User: How can a nanobody hold a surface that mixes greasy side chains with polar ones, which prefer water unless given a partner? The target is an NlpC/P60 domain-containing protein from Chitinophagaceae.

Target: MRIVALLFLALTTACKYYNGKIPTSPAVEDSTEMVQAKAEIPADVEKQKPIPLQANTNNTTGNTINTGNTKPEQLLAFANSLIGVKYRYGSSDPVNGFDCSGFITYVFNHFSIAVPRSSIDFTHYNTHIDIKQAKPGDLILFTGTDSTIREVGHMGIINSVHNDQVEFIHSSSGKANGVTITPLNVYYLGRFVKVIRVFNF

Starting nanobody: QVQLVESGGGLVQAGGSLRLSCAASGSTSSIKIMGWYRQAPGKQRDFLAVIDNAGFTYYADSVKGRFTISRDNAKNTAYLQMNSLKVEDTAVYYCAALVIGGGAKSYWGQGTQVTVSS

Co-folded model of the target and the binder:
Amino acid sequence: MRIVALLFLALTTACKYYNGKIPTSPAVEDSTEMVQAKAEIPADVEKQKPIPLQANTNNTTGNTINTGNTKPEQLLAFANSLIGVKYRYGSSDPVNGFDCSGFITYVFNHFSIAVPRSSIDFTHYNTHIDIKQAKPGDLILFTGTDSTIREVGHMGIINSVHNDQVEFIHSSSGKANGVTITPLNVYYLGRFVKVIRVFNF
Amino acid sequence: QVQLVESGGGLVQAGGSLRLSCAASGSTSSIKIMGWYRQAPGKQRDFLAVIDNAGFTYYADSVKGRFTISRDNAKNTAYLQMNSLKVEDTAVYYCAALVIGGGAKSYWGQGTQVTVSS
């Protein structure tokens, strides 16, 4: 008899006023991502950003993520090994799951690379790169689900670039409900904010 | 399948130490990550620490420096060394394991009670 299971069942009535909106079940961005452009468009993500930051407090002044001797291929191999880990708002541990920036935190911290905890705090890090010059390992930043608010609310790691097609790996609360690879399709282009380069190529 | 059994819980004075063990059985070669979590009455289950099969660790800020996770792959056992215990550490402590393959699947133990008295 799982007490945890009862907890989730009971929360269906108690969670209607949760400010961060606990995803009592796979909370999804409803029909807003119904773009049929390419393969299944994984649902988008949220603007929810946990605020628990490591060294991000002074990072609005143009700090730099320092990847040291880590190669982008090494980091991406580790990130890909987490495909299927569930999405979980406010979480950065792989057993409970990851939110968008919690996935980034877990992956980079695996290599002893300090990064901000919240996706919005990446906004002013490192060097902005034109999307046409993006390379695997670059970070890609998006708005939350309301693309008219141009504030960063979601992010991923560019996984591959082939024939001008960009794919990124991220933790998404949508249909994949976890770590997945998504093409930079019409939906995510509408939410696109910037690419930042964190590796030395 | 994977079964997890926690042990080592009990009553301890504030400032004291306790070591929890989690023995895994079943399809243990597929376990990529083992971790420790806790749940106090009326609260959500909190993350404490995880360790992967290569020995890399990740901790919650609330226990960093006081708790140490370790793993003996030959015994399929994870450990949580808890030092400088506080009354706030009173909870049921759960072991978890994550198997990653065609998808991710988590397994949970039944928990062991830790009570820290002032």

Model: The site combines helices, carrying target Leu82, Tyr106 and His110, with loops carrying Val85 and the stretch from Ser92 to Asn96. A binder has to cover nonpolar surface without stranding polar groups. All structures and binding changes here are computed, not measured. Numbering runs sequentially along each chain, without an antibody scheme.

User: Binder Tyr58 in CDR2 hydrogen-bonds to target Ser92 and lies against Tyr106 and Asn109, while Ala104 in CDR3 touches target Val85. How do Y58L and A104L together look for binding?

Model: Poor; predicted binding deteriorates, and no reliable pose emerges. Losing the ring at 58 or crowding Val85 could each be responsible.

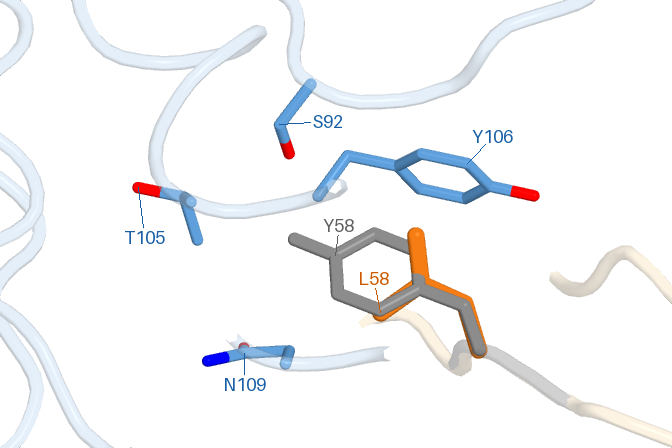
Y58L, overlaid on the earlier pose near target Ser92, Tyr106 and Asn109, with the old side chain gray, the new orange and target residues blue. Dashes in these pictures mark polar contacts in a single prediction; the text counts only contacts that most of the models share.

User: Binder Asp52 grazes target Phe78 and His110, Leu98 rests on Pro94, and Ile100 on Leu82. D52Y, L98Y and I100T: keep or toss?

Model: Toss; modelled binding worsens, leaving the placement uncertain. Two tyrosines add bulk while threonine offers Leu82 less nonpolar surface, but their effects cannot be separated.

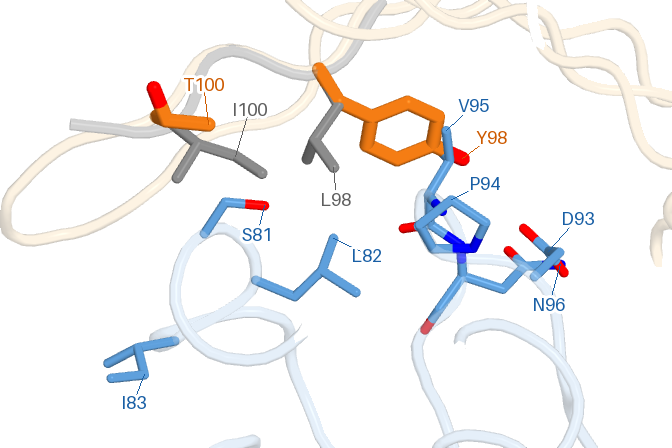
L98Y and I100T, overlaid on the earlier pose near target Leu82 and Pro94.

User: Binder Phe56 in CDR2 touches target His110. Would binding be better or worse after F56Y, with I100L at the Leu82 contact?

Model: Neither; it is predicted to be similar. The pose shifts, with Tyr56 meeting target Tyr106 and His110 and hydrogen-bonding to the latter's backbone. Leu100 now rests on Val85. Both substitutions conserve side-chain character, which may explain the tolerance. The starting sequence remains the working design.

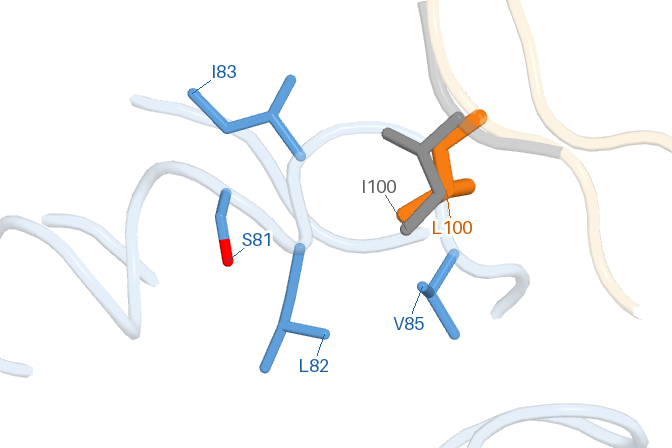
I100L beside target Leu82 and Val85.

User: Could D52L, F56M and I100V, at the positions facing target Phe78, His110 and Leu82, cost the binder some grip?

Model: Yes, the predicted grip loosens, with no dependable pose. All the new residues are hydrophobic, so greasiness alone seems insufficient.

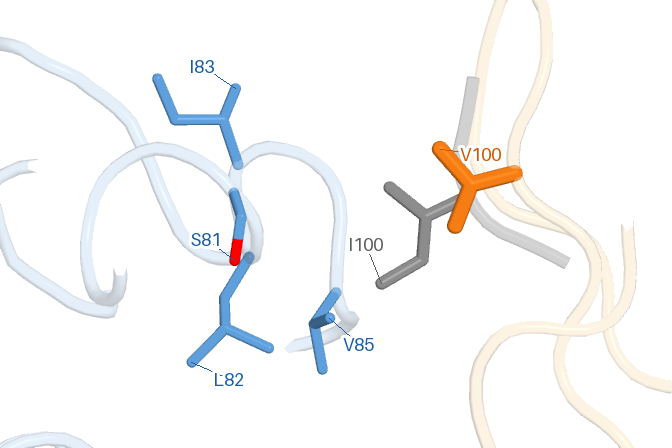
I100V, overlaid on the earlier pose near target Leu82 and Val85.

User: Binder Asp52 and Phe56 both border target His110. Would a variant with D52W and F56Y bind weaker or stronger than the working design?

Model: Weaker, by prediction, and its pose is unresolved. Tyr56 is tolerated in an earlier variant, so suspicion falls on the bulky tryptophan, though it is not tested alone.

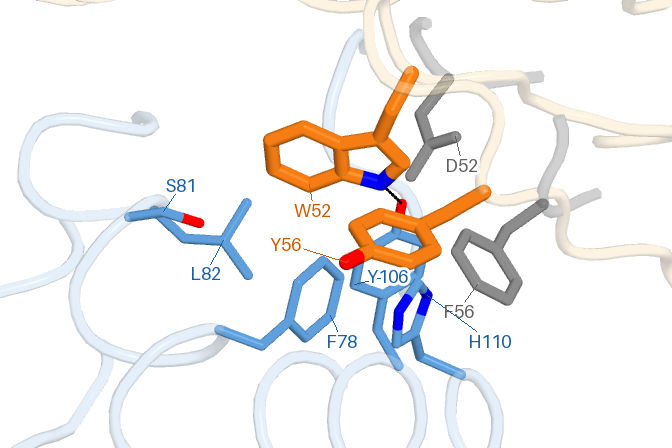
D52W and F56Y near target Phe78, Tyr106 and His110.

User: Binder Ala54 and Gly101 have no steady target contact, while Ile100 touches Leu82. How does the combination A54G, I100L and G101K look?

Model: Promising; computed binding improves, and this becomes the working design. The pose shifts, and Leu100 lies on target Val85 as binder Ala104 leaves it. Gly54 and Lys101 make no lasting contact. I100L also appears in the neutral variant, so the contacts do not explain the gain.

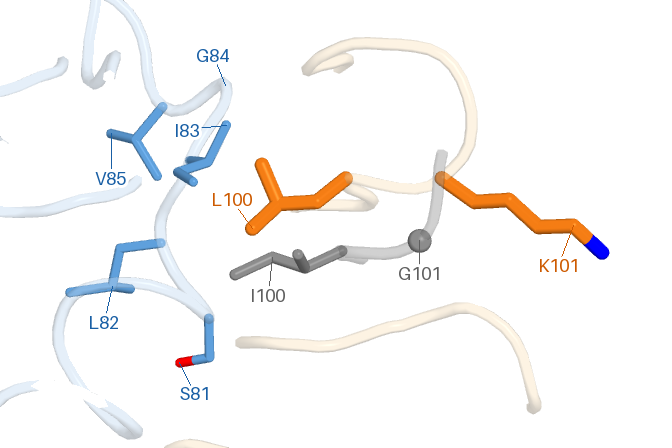
I100L and G101K near target Leu82, Gly84 and Val85.

User: Binder Lys32 in CDR1 brushes target Ser81 and Leu82, and Lys101 has no steady partner. K32H with K101G: keep or toss?

Model: Toss; predicted binding worsens sharply, without a trustworthy pose. Both substitutions remove a positive charge, and glycine may also loosen CDR3, but either could dominate.

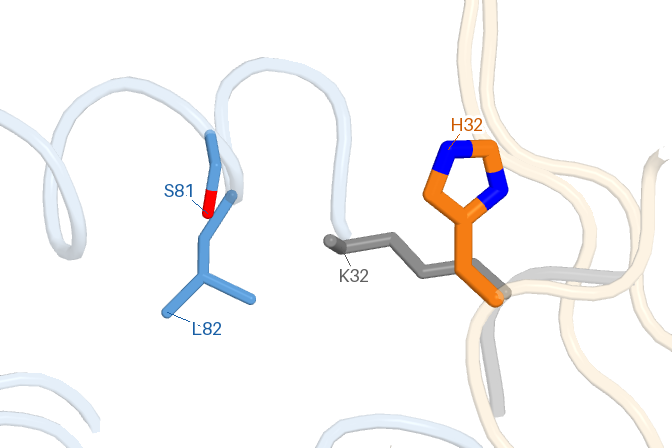
K32H beside target Ser81 and Leu82.

User: Binder Asp52 still skims target Phe78 and His110. Tyr58 bonds to Ser92 and covers Thr105, Tyr106 and Asn109, and Leu98 spans Pro94 and Val95. Better or worse after D52Q, Y58L and L98T?

Model: Much worse, the model suggests, with no settled placement. Shrinking residues 58 and 98 plausibly uncovers two patches at once.

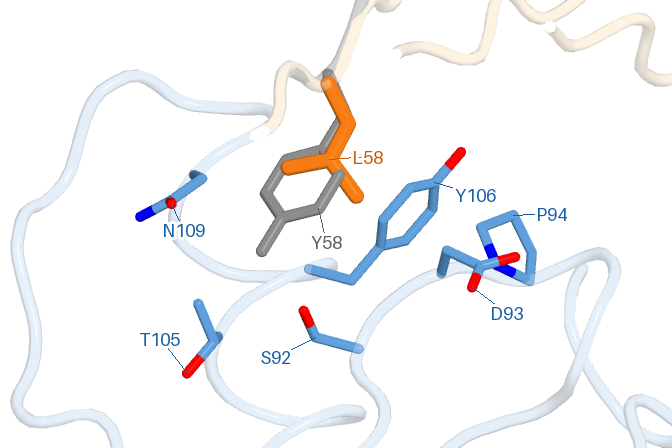
Y58L, overlaid on the earlier pose near target Ser92, Thr105, Tyr106 and Asn109.

User: Binder Phe56 now lies across target Tyr106, Asn109 and His110, Tyr58 bonds to Ser92, and Ser106 in CDR3 grazes Val95. Could F56I, Y58F and S106T cost some grip?

Model: Yes, the modelled grip loosens. Ile56 retains only His110. Phe58 still meets Ser92, Tyr106 and Asn109, but loses the hydrogen bond and Thr105, while binder Thr106 only grazes Val95. Thinner coverage of the helix may account for the decline.

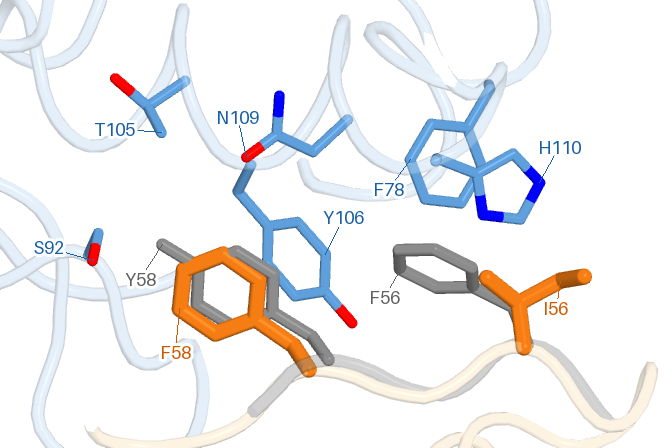
Y58F and F56I near target Ser92, Tyr106, Asn109 and His110.

User: Binder Ile33 in CDR1 and Leu98 share target Pro94, with Ser106 skirting Val95. Would the I33F, L98P and S106T variant bind weaker or stronger?

Model: Far weaker in the prediction, and no convincing pose forms. Phenylalanine could crowd Pro94, and proline could distort the base of CDR3.

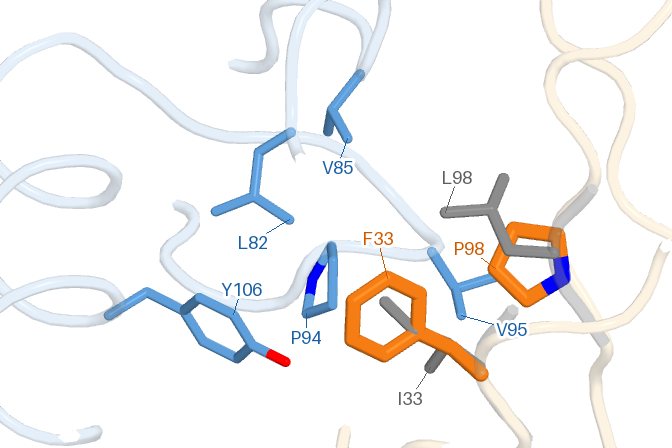
I33F and L98P, overlaid on the earlier pose near target Pro94 and Val95.

User: How does F56Q look, replacing the binder's ring against target Tyr106, Asn109 and His110?

Model: Very poor; predicted binding falls steeply, and the pose becomes uncertain. This single substitution shows that position 56 matters. A flexible, polar amide probably cannot replace the broad face that phenylalanine or tyrosine presents to the helix.

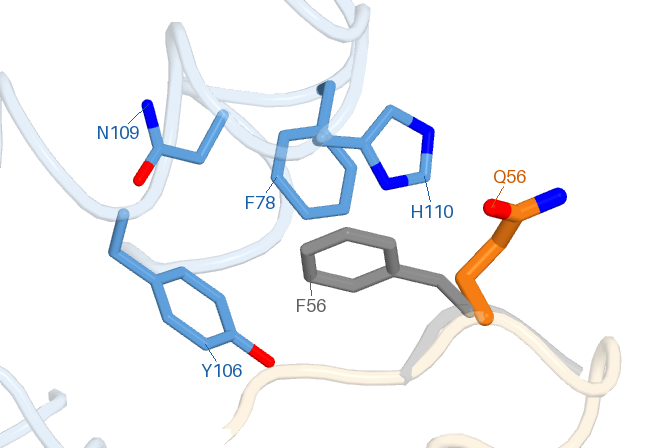
F56Q, overlaid on the earlier pose near target Tyr106, Asn109 and His110.

User: F56H changes that same ring, and A96L changes a binder CDR3 residue just within reach of target Val95. Keep or toss the pair?

Model: Toss; computed binding is far worse, with no reliable placement. Histidine may be too small and polar, or leucine may lack room.

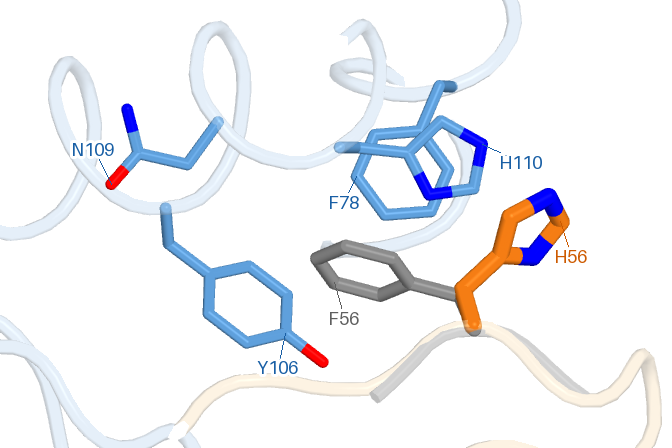
F56H, overlaid on the earlier pose near target Tyr106, Asn109 and His110.

User: Binder Tyr58 offers its hydroxyl to target Ser92, while Val99 in CDR3 has no steady contact. Better or worse after Y58F and V99T?

Model: Much better, by prediction, and both enter the working design. The pose shifts. Phe58 keeps Ser92, Thr105, Tyr106 and Asn109 without the hydrogen bond, and Thr99 finds no regular partner. The hydroxyl seems dispensable, which points toward Ile56 or binder Thr106 in the earlier Y58F variant's decline. Neither substitution can claim this gain alone.

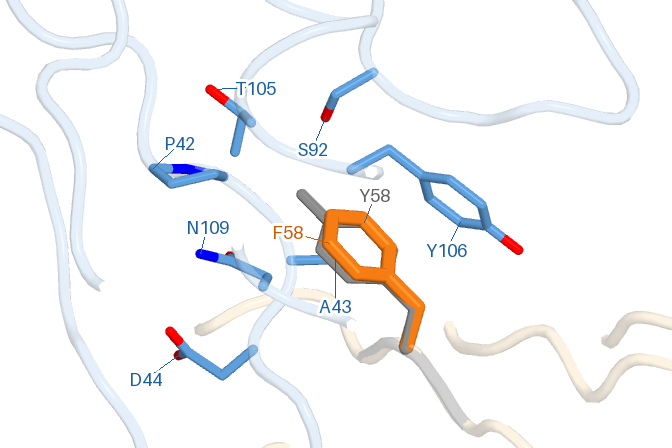
Y58F near target Ser92, Thr105, Tyr106 and Asn109, with the old binder overlaid on the new pose.

User: Binder Val50 in CDR2 sits against target Pro94. Could V50F cost some grip?

Model: Yes, the predicted grip loosens greatly, and no firm pose remains. Binder Ile33 and Leu98 also flank that proline, so a ring probably overfills the space.

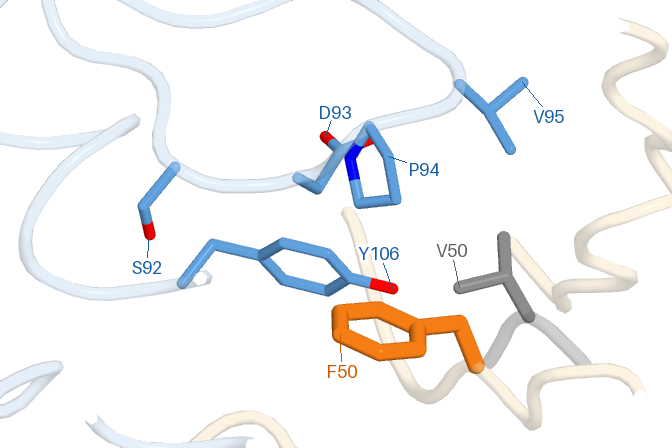
V50F near target Asp93, Pro94 and Val95.

User: Binder Thr57 in CDR2 makes no consistent target contact. Would the T57Q variant bind weaker or stronger?

Model: Stronger, the model indicates, so it becomes the working design. Gln57 has no steady contact either, and binder Ala104 loses a contact with target Lys86. The contacts leave this gain unexplained.

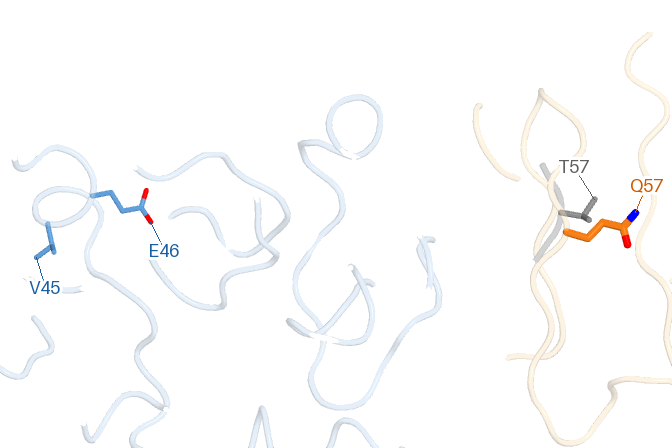
T57Q with target Val45 and Glu46.

User: Binder Leu100 covers target Leu82 and Val85. How does L100R look?

Model: Very poor; modelled binding drops sharply. Arg100 merely brushes target Ser81, and binder Lys32 stops packing against that serine. A charged side chain seems ill suited to this nonpolar patch, so Leu100 stays.

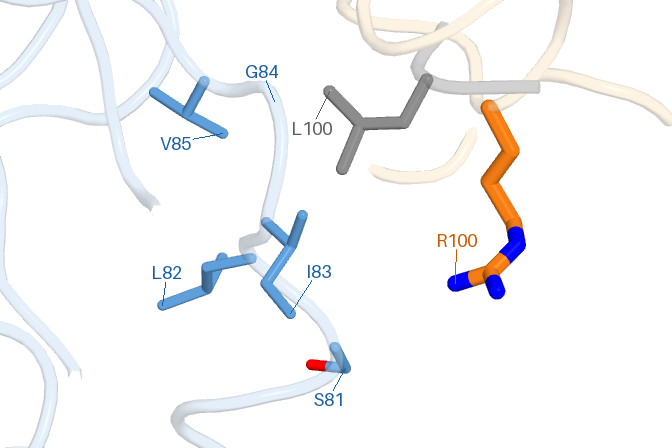
L100R near target Ser81, Leu82 and Val85.

User: Which design is best overall, and what does this target want?

Model: The best carries A54G, T57Q, Y58F, V99T, I100L and G101K. It is predicted to bind far better than the start, with a confidently modelled interface.

Final nanobody: QVQLVESGGGLVQAGGSLRLSCAASGSTSSIKIMGWYRQAPGKQRDFLAVIDNGGFQFYADSVKGRFTISRDNAKNTAYLQMNSLKVEDTAVYYCAALTLKGGAKSYWGQGTQVTVSS

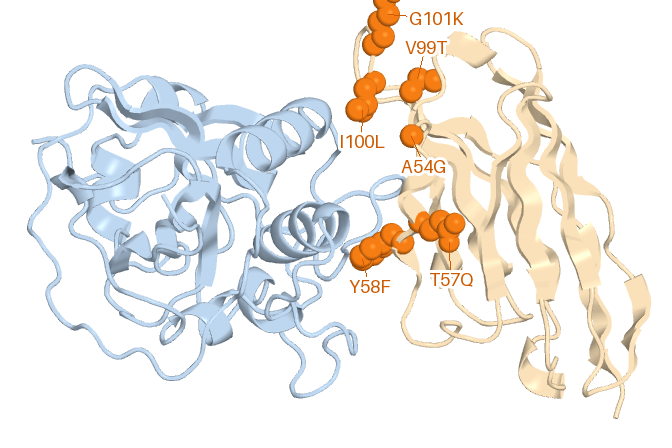
The final complex, target pale blue and binder pale orange, with side chains that differ from the start as orange spheres.

Model: The predictions favor six-membered aromatic rings at binder positions 56 and 58, covering target Ser92 and the helix from Thr105 to His110, with no hydroxyl required. They favor aliphatic Ile33, Val50 and Leu98 around target Pro94, and Leu100 over Leu82 and Val85. Binder Lys32 rests on target Ser81. In the binder's framework, Tyr37 hydrogen-bonds to target Asp93, Phe47 lies against it, and Trp108 meets Val95, though none of these three is varied.

The clearest things to avoid are a ring at 50, a flexible polar residue at 56 and arginine at 100. Variants replacing Asp52 or Leu98 also fare worse in the predictions, though always with other substitutions present. Positions without steady contacts, such as 57, remain worth exploring.